Computed replacements in an 86-residue minibinder against a MarR family regulator

The site on this target poses a mixed chemical problem. Much of it is a greasy helical surface, with Ile8, Leu12, Phe13, Leu15, Ile16 and Ile19 at its center, but Asp7, Asn11, Arg18 and His20 are set among these residues, and loops bearing Phe24, Met33, Pro34, Leu35 and Leu81 lie at its edge. A binder has to cover the hydrophobic area without stranding the polar groups. The target is a winged helix-turn-helix transcriptional regulator of the MarR family from Clostridium sp., and the sequence used may be one domain of it.

Target sequence: MDNTLIDISENLFSLIIRIHRTTFSQDELVKCMPLPPSHVKVIFYLVHHGQEATVSKIAESLRISKPNMTPIIDNLISEGLVERLQDPKDRRKILIKLTT

Starting binder sequence: SAIFRRMGKSPHPKLGRYMQVAEKIMDYVERKLSKEDRKRVLNSLKAIARNARSAEEIIDGLLSVVKKFMPGDPDLIREFKRVMMN

Backbone model:
Amino acid sequence: MDNTLIDISENLFSLIIRIHRTTFSQDELVKCMPLPPSHVKVIFYLVHHGQEATVSKIAESLRISKPNMTPIIDNLISEGLVERLQDPKDRRKILIKLTT
Amino acid sequence: SAIFRRMGKSPHPKLGRYMQVAEKIMDYVERKLSKEDRKRVLNSLKAIARNARSAEEIIDGLLSVVKKFMPGDPDLIREFKRVMMN
């Protein structure tokens, strides 16, 4: 519930990635993460876009097909890194949110 | 917190250690800081993002935040210096 903690986490993560981007390209940083590259890209997207988004928005932005998104999201959920939430305004709409 | 814990297992030595320090910072913020101080930390991080021109300036800014808001954990301050400033 505390949006300030989420915002701190997002800004801190972004700053650490910036420290390493002066030495490594984004592609090199993705390879250094202990997750598959497609999974890291989903995490980076959520960090930079308010920590939640629909699968369709993520897929569109990362140019990943929706069928390929399903196993990525399922894996991230099993790792405890994201969760599925219903949109309170539209219960048919499923949001993917970073865990704290 | 979960993202920092997971990324702290990176095989890249510096990235993993940086994420581990970040996890400790977030644990302190969550457990020890008032809502007012959390907002001040957030504003400081945003100022670093706007103003820093180099990795060194980011690191120096982060150290200032840790020293100002987390003086009750001198081990964290020492670990930050050891990991981030070497």
């Amino acid at each position: 519930m505390d949006n300030t903690l989420i915002d701190i986490s997002e800004n801190l993560f972004s700053l650490i990635i910036r420290i390493h981007r002066t030495t490594f390209s984004q592609d090199e940083l993705v390879k250094c993460m202990p997750l598959p590259p497609s999974h890291v890209k989903v995490i980076f997207y959520l960090v930079h876009h308010g920590q939640e988004a629909t699968v369709s928005k993520i897929a569109e932005s990362l140019r990943i097909s929706k069928p390929n998104m399903t196993p990525i999201i399922d894996n991230l959920i099993s790792e405890g890194l994201v969760e599925r939430l219903q949109d309170p305004k539209d219960r048919r709409k499923i949001l993917i949110k970073l865990t704290t | 917190s979960a993202i920092f814990r997971r990324m702290g297992k990176s095989p890249h030595p510096k990235l993993g250690r940086y994420m581990q320090v970040a996890e400790k910072i977030m644990d302190y913020v969550e457990r020890k800081l008032s809502k007012e101080d959390r907002k001040r930390v957030l504003n400081s991080l945003k100022a670093i993002a706007r103003n820093a021109r180099s990795a060194e300036e980011i690191i120096d800014g982060l150290l200032s935040v840790v020293k100002k808001f987390m003086p009750g954990d001198p081990d964290l301050i020492r670990e930050f210096k050891r990991v981030m400033m070497n």

Both the structures and the outcomes reported here were computed, not measured, and whether any of these designs really binds is unknown.

In the starting model, binder helix 1 placed Ile3, Phe4, Arg6 and Met7 near the target's Phe13 and its loops. Helix 2 ran along the central surface through Leu15, Tyr18, Met19, Ala22, Ile25 and Met26. Helix 3 contributed Leu42, Leu45 and Ile48, and helix 4 contributed Ala55, Ile58, Ile59 and Leu62. Each variant below was built on the best design so far and compared with it.

1. Leu42→Ala, in helix 3, was made alone on the starting design. The variant came out level with it in the prediction, and the starting design was kept. Leu42 had rested against the target's Thr4, Asp7 and Ile8; Ala42 kept only Ile8. Elsewhere, binder Lys46 gained a salt bridge with Asp7, which may have offset the smaller side chain.

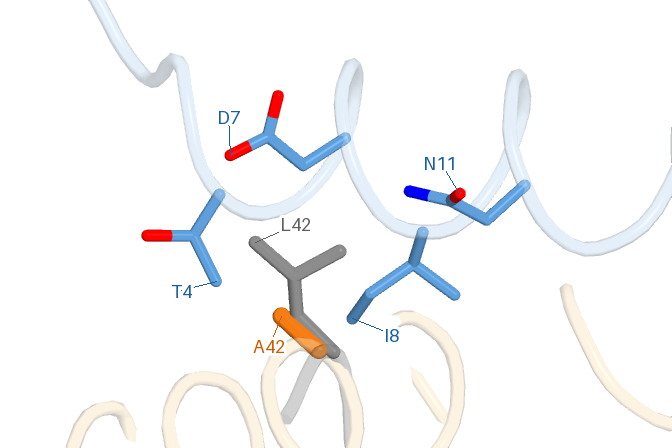
Close-up of Leu42→Ala, with the old side chain in gray, the new one in orange and the target's Thr4, Asp7, Ile8 and Asn11 in blue. Dashes in these pictures mark polar contacts in a single prediction; the text follows the consensus of the predictions, so the two can differ.

2. Arg6→Tyr/Leu62→Met paired a replacement in helix 1 with one in helix 4. In silico the variant neither gained nor lost noticeably, so the starting design stayed in place. Arg6 had made a salt bridge with the target's Glu79, a side-chain hydrogen bond to the backbone of Pro34, and contacts with Leu35 and Leu81. Tyr6 retained only Leu81. Met62 touched Leu15 where Leu62 had touched Leu12, one hydrophobic contact in place of another. The contacts do not show why losing the polar ones at position 6 cost so little.

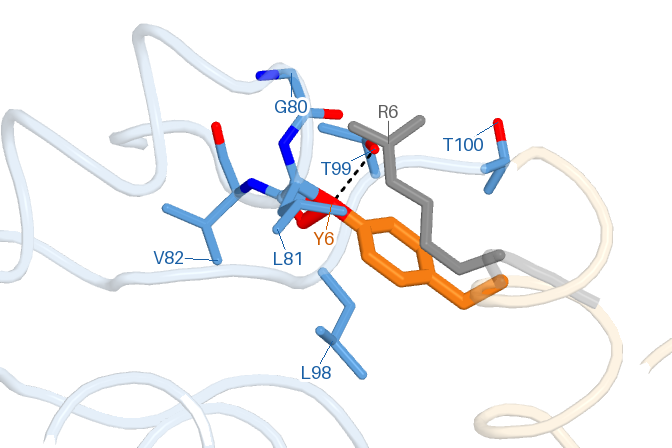
Close-up of Arg6→Tyr, the old binder laid onto the new pose, with the target's Gly80, Leu81, Val82, Leu98, Thr99 and Thr100.

3. Leu15→Tyr, in helix 2, was a single replacement. It was predicted to bind about as tightly as the starting design, which was not displaced. Leu15 had lain against the target's His20 and Met33. Tyr15 held both and added Ile17. A larger aromatic side chain seems to be tolerated here, probably because it can still cover the same hydrophobic neighbors.

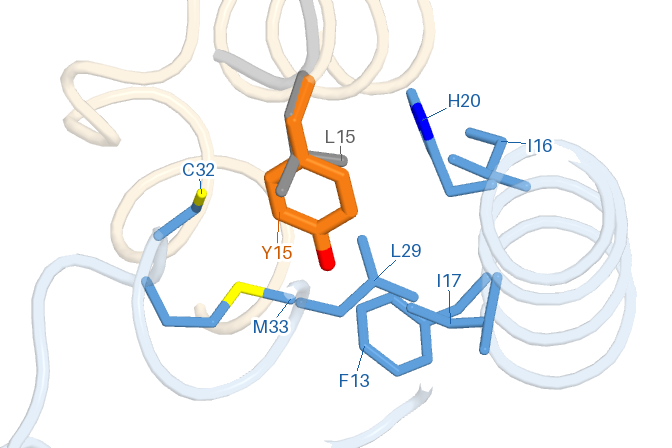
Close-up of Leu15→Tyr, with the target's Phe13, Ile16, Ile17, His20, Leu29, Cys32 and Met33.

4. Ala52→Gln/Ala55→Lys changed the loop after helix 3 and the start of helix 4. The variant matched the starting design in silico, and that design was retained. The backbone of Ala52 had hydrogen-bonded to the target's Arg18, whereas Gln52 made only marginal contact with it. Lys55 still lay against Ile19, as Ala55 had, while Leu62 lost Leu12. The carbon chain of lysine may be enough to preserve the contact with Ile19.

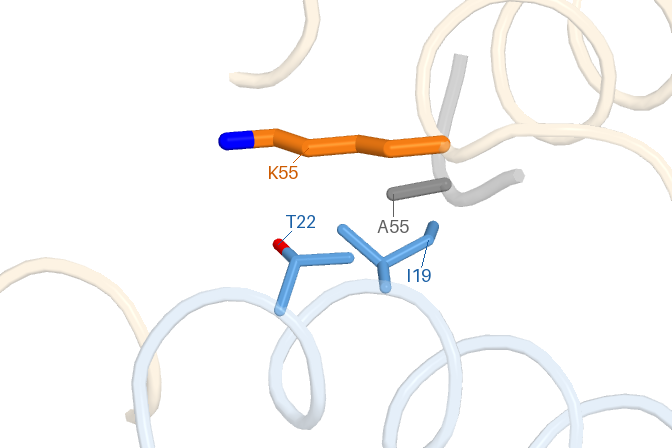
Close-up of Ala55→Lys, with the target's Ile19 and Thr22.

5. Leu15→Asp/Lys46→Phe put an acid in helix 2 and an aromatic ring in helix 3. This variant underperformed in silico, and the starting design was carried on. Leu15 had covered the target's His20 and Met33, while Lys46 had only grazed Asn11. With both replacements the prediction did not settle on a reliable placement, so no new contacts can be read. A charged side chain in a hydrophobic contact is a likely contributor, but the pair was not separated.

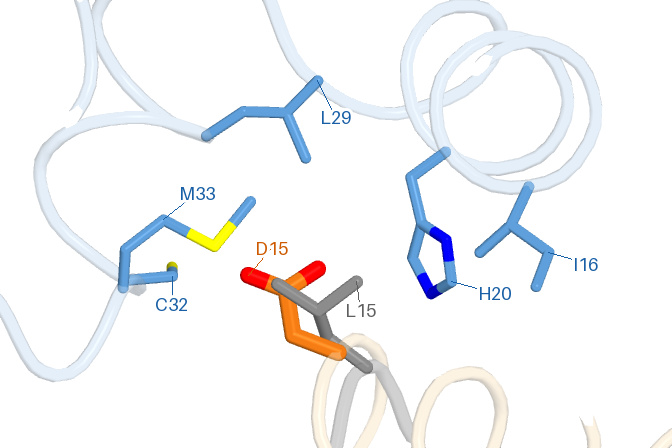
Close-up of Leu15→Asp, the variant laid onto the earlier design's pose, with the target's Ile16, His20, Leu29, Cys32 and Met33.

6. Ile25→Leu/Ala49→Val altered helix 2 and helix 3. No meaningful difference from the starting design was predicted, and it remained the reference. Leu25 kept the contact with the target's Leu12 that Ile25 had made, as might be expected of two side chains so alike in size and polarity. Val49 kept the backbone hydrogen bond to Arg18 and added contacts with Asn11 and Leu15, while binder Leu45 lost its own contact with Leu15.

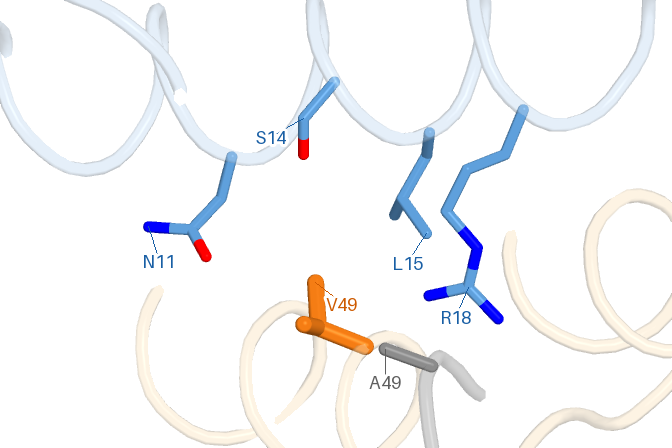
Close-up of Ala49→Val, with the target's Asn11, Ser14, Leu15 and Arg18.

7. Leu15→Tyr/Tyr18→Leu replaced two neighbors on helix 2. The variant again drew level with the starting design, which stayed the best design so far. Tyr15 touched the target's His20 and Met33, just as Leu15 had. Leu18 kept Ile16 and His20 but gave up Ile19, and His12 lost Phe24. Both positions remained hydrophobic, which probably explains why the exchange was tolerated.

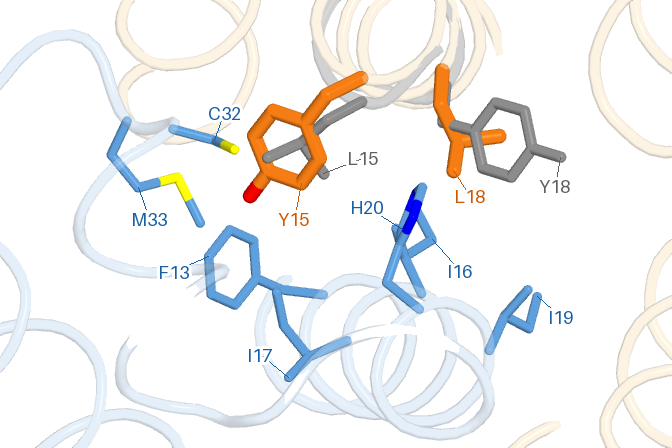
Close-up of Leu15→Tyr/Tyr18→Leu, with the target's Phe13, Ile16, Ile17, Ile19, His20, Cys32 and Met33.

8. Leu15→Gln/Val29→Glu introduced two polar side chains into helix 2. The variant came out far behind in the prediction, and the starting design was kept. Leu15 had rested on the target's His20 and Met33, and Val29 had made slight contact with Leu5 and Ile8. No dependable placement of the variant was found. Polar groups facing a hydrophobic surface are a plausible cause, though the two replacements cannot be told apart here.

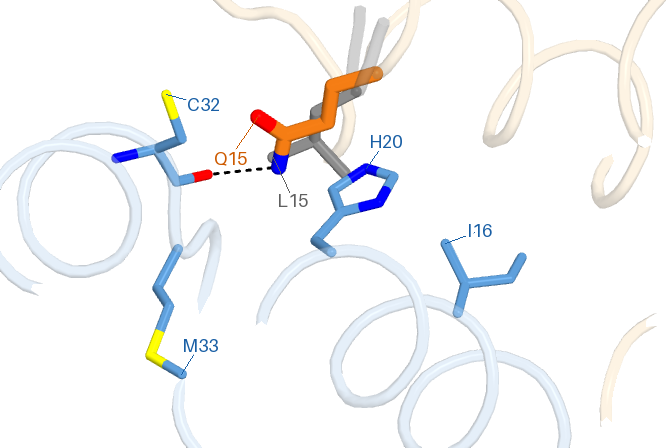
Close-up of Leu15→Gln, with the target's Ile16, His20, Cys32 and Met33.

9. Leu15→Gln/Lys39→Tyr combined the same helix 2 replacement with a different partner, in helix 3. It too was predicted to bind much more weakly, and the starting design was not replaced. Lys39 had only brushed the target's Thr4, while Leu15 had covered His20 and Met33. Once more the modelled complex was not reliable enough to read. Glutamine at position 15 is common to both large losses, which makes its polarity a suspect without proving it.

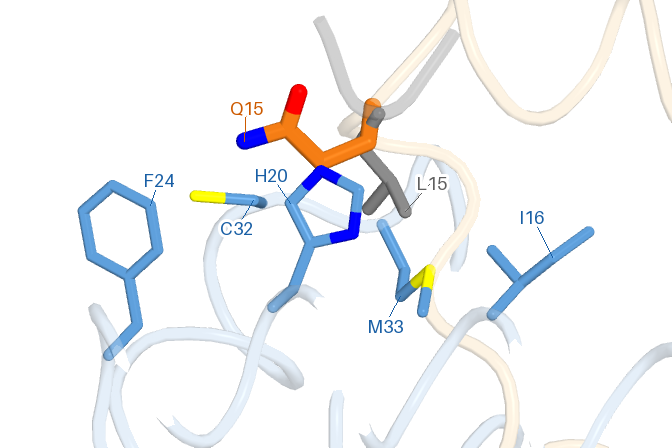
Close-up of Leu15→Gln, the variant laid onto the earlier design's pose, with the target's Ile16, His20, Phe24, Cys32 and Met33.

10. Ala22→Glu/Lys39→Ile made helix 2 more acidic and helix 3 more hydrophobic. The variant finished on a par with the starting design, which was retained. Ala22 had touched the target's Leu12. Glu22 instead formed a salt bridge with Arg18, hydrogen bonds to Asn11 and Ser14, and a contact with Leu15, while Ile39 met Thr23 and Phe24. The binder sat differently on the target, so these are contacts of another arrangement, not simple substitutions within the first.

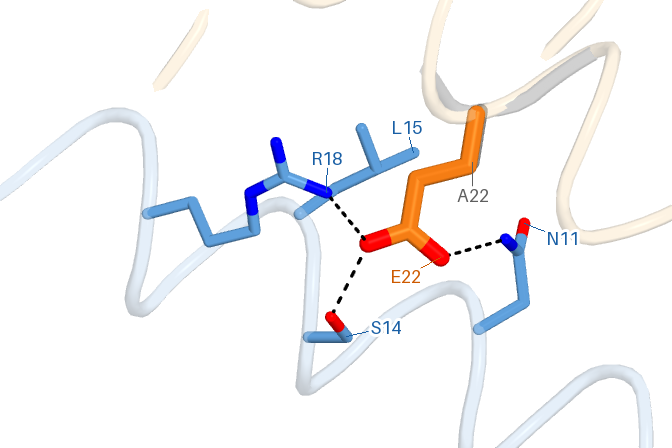
Close-up of Ala22→Glu, the old binder laid onto the new pose, with the target's Asn11, Ser14, Leu15 and Arg18.

11. Arg6→Thr/Pro11→Lys changed helix 1 and the loop that follows it. The variant greatly outperformed the starting design in silico and became the best design so far. Thr6 kept the contacts with the target's Leu35 and Leu81 but gave up the salt bridge with Glu79 and the hydrogen bond to the backbone of Pro34. Lys11, like Pro11, lay only at the edge of Cys32. These contacts do not account for so large a gain, and it cannot be assigned to either replacement.

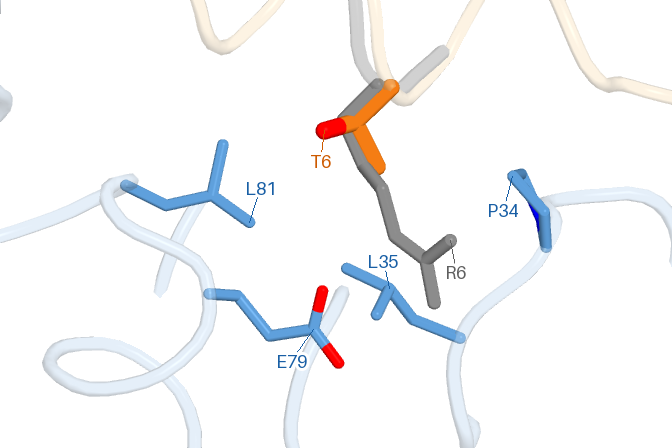
Close-up of Arg6→Thr, with the target's Pro34, Leu35, Glu79 and Leu81.

12. Met84→Phe, near the end of helix 5, was tested alone on the design carrying Thr6 and Lys11. It came out behind in the prediction, and the design with Thr6 and Lys11 was kept. Met84 had no lasting contact with the target, whereas Phe84 reached Ile19. The added hydrophobic contact did not bring a predicted benefit, and the contacts do not say why.

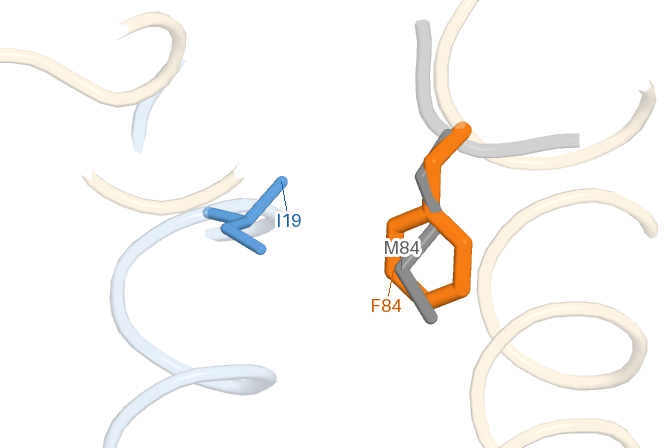
Close-up of Met84→Phe, with the target's Ile19.

13. Met7→Arg/Leu62→Gln exchanged hydrophobic side chains in helices 1 and 4 for polar ones. The variant was predicted to bind far more weakly, leaving the best design so far unchanged. Met7 had covered the target's Phe13, Met33 and Ile43, but Arg7 held no lasting contact. Gln62 moved from Leu12 to Leu15. The binder also shifted, and Ile3 lost Phe13 and Ile43 while Phe4 lost Leu12. Placing a charge where methionine had met hydrophobic residues probably contributed, although Leu62→Gln was changed at the same time.

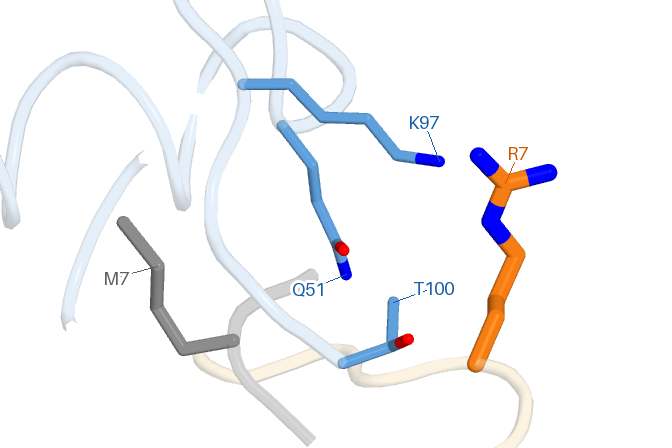
Close-up of Met7→Arg, the old binder laid onto the new pose, with the target's Gln51, Lys97 and Thr100.

14. Ile59→Ser, in helix 4, was a single replacement. It underperformed in silico and was not carried forward. Ile59 had lain against the target's Ile19, which Ser59 scarcely reached. Contacts from Thr6 to Leu35, Met7 to Ile43 and Lys9 to Pro34 also disappeared. The small, polar serine probably covers Ile19 less well than isoleucine does.

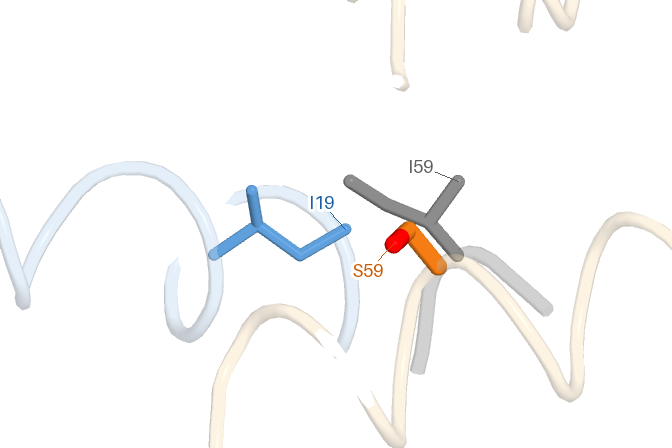
Close-up of Ile59→Ser, with the target's Ile19.

15. His12→Asp/Met26→Phe altered the loop before helix 2 and a central position within that helix. The variant was predicted to bind more weakly, and the best design so far stood. His12 had touched the target's Phe24 and Cys32; Asp12 kept Cys32, lost Phe24 and gained a hydrogen bond to His20. Phe26 held Ile8 and Ser9 but exchanged Leu12 for Leu5. Met7, Val41 and Leu62 each lost a contact as well. The loss cannot be divided between the two replacements.

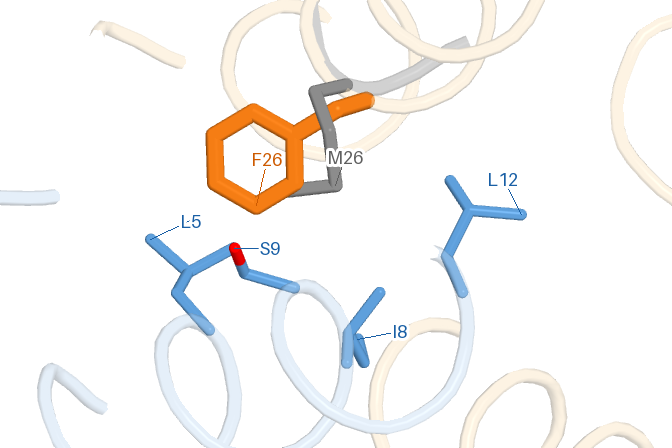
Close-up of Met26→Phe, with the target's Leu5, Ile8, Ser9 and Leu12.

16. His12→Asn, in the same loop, was made alone. This variant came out ahead in the prediction and became the best design so far. Asn12 touched the target's Phe24 and Cys32, exactly as His12 had, and neighboring Lys11 came into closer contact with Cys32. Asparagine is smaller than histidine and uncharged, which may suit this edge of the site, but the contacts explain the gain only in part.

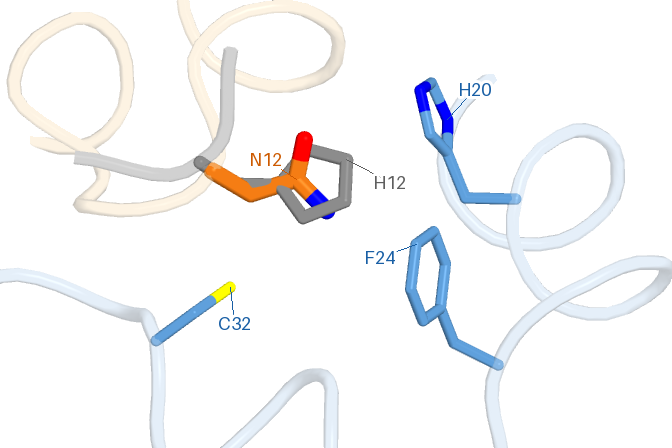
Close-up of His12→Asn, with the target's His20, Phe24 and Cys32.

The best design overall was therefore the starting binder with Arg6→Thr, Pro11→Lys and His12→Asn, and it was predicted to bind far more tightly than the start.

Final binder sequence: SAIFRTMGKSKNPKLGRYMQVAEKIMDYVERKLSKEDRKRVLNSLKAIARNARSAEEIIDGLLSVVKKFMPGDPDLIREFKRVMMN

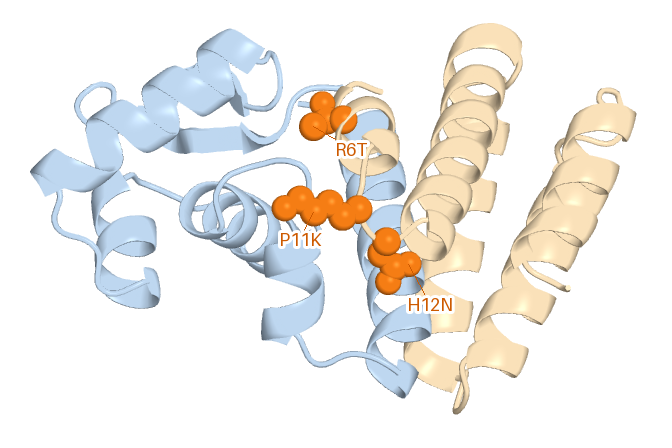
The whole final complex, with the target in pale blue, the binder in pale orange and the side chains that differ from the start as orange spheres.

What the predictions favor is a binder that keeps the target's hydrophobic surface covered. Helix 1 does this with Ile3, Phe4 and Met7 around Phe13, Met33 and Ile43. Helices 2 and 3 do it with Tyr18, Met19, Ile25, Met26, Leu45 and Ile48, and helix 4 with Ile58, Ile59 and Leu62 around Leu12, Leu15 and Ile19. The clearest single test is position 59, where serine in place of isoleucine was a plain loss.

Position 15, facing His20 and Met33, accepted leucine or tyrosine. Every variant with aspartate or glutamine there fell behind, though always alongside a second replacement. Position 7 appears to want a hydrophobic side chain, with the same reservation about arginine. Other positions were more forgiving: alanine sufficed at 42, and leucine at 25 and methionine at 62 appeared in variants that held level.

At the loop edge, the predictions favor asparagine at position 12, the one gain traced to a single replacement. Threonine at 6 with lysine at 11 is favored as a pair only. Polar side chains are thus not excluded, but they fared best at the rim. The main things to avoid are charged or polar groups at positions that cover hydrophobic residues, and the assumption that more contacts mean a better design: Phe84 gained a contact and still fell behind, while Thr6 gave up polar ones in a variant that moved far ahead.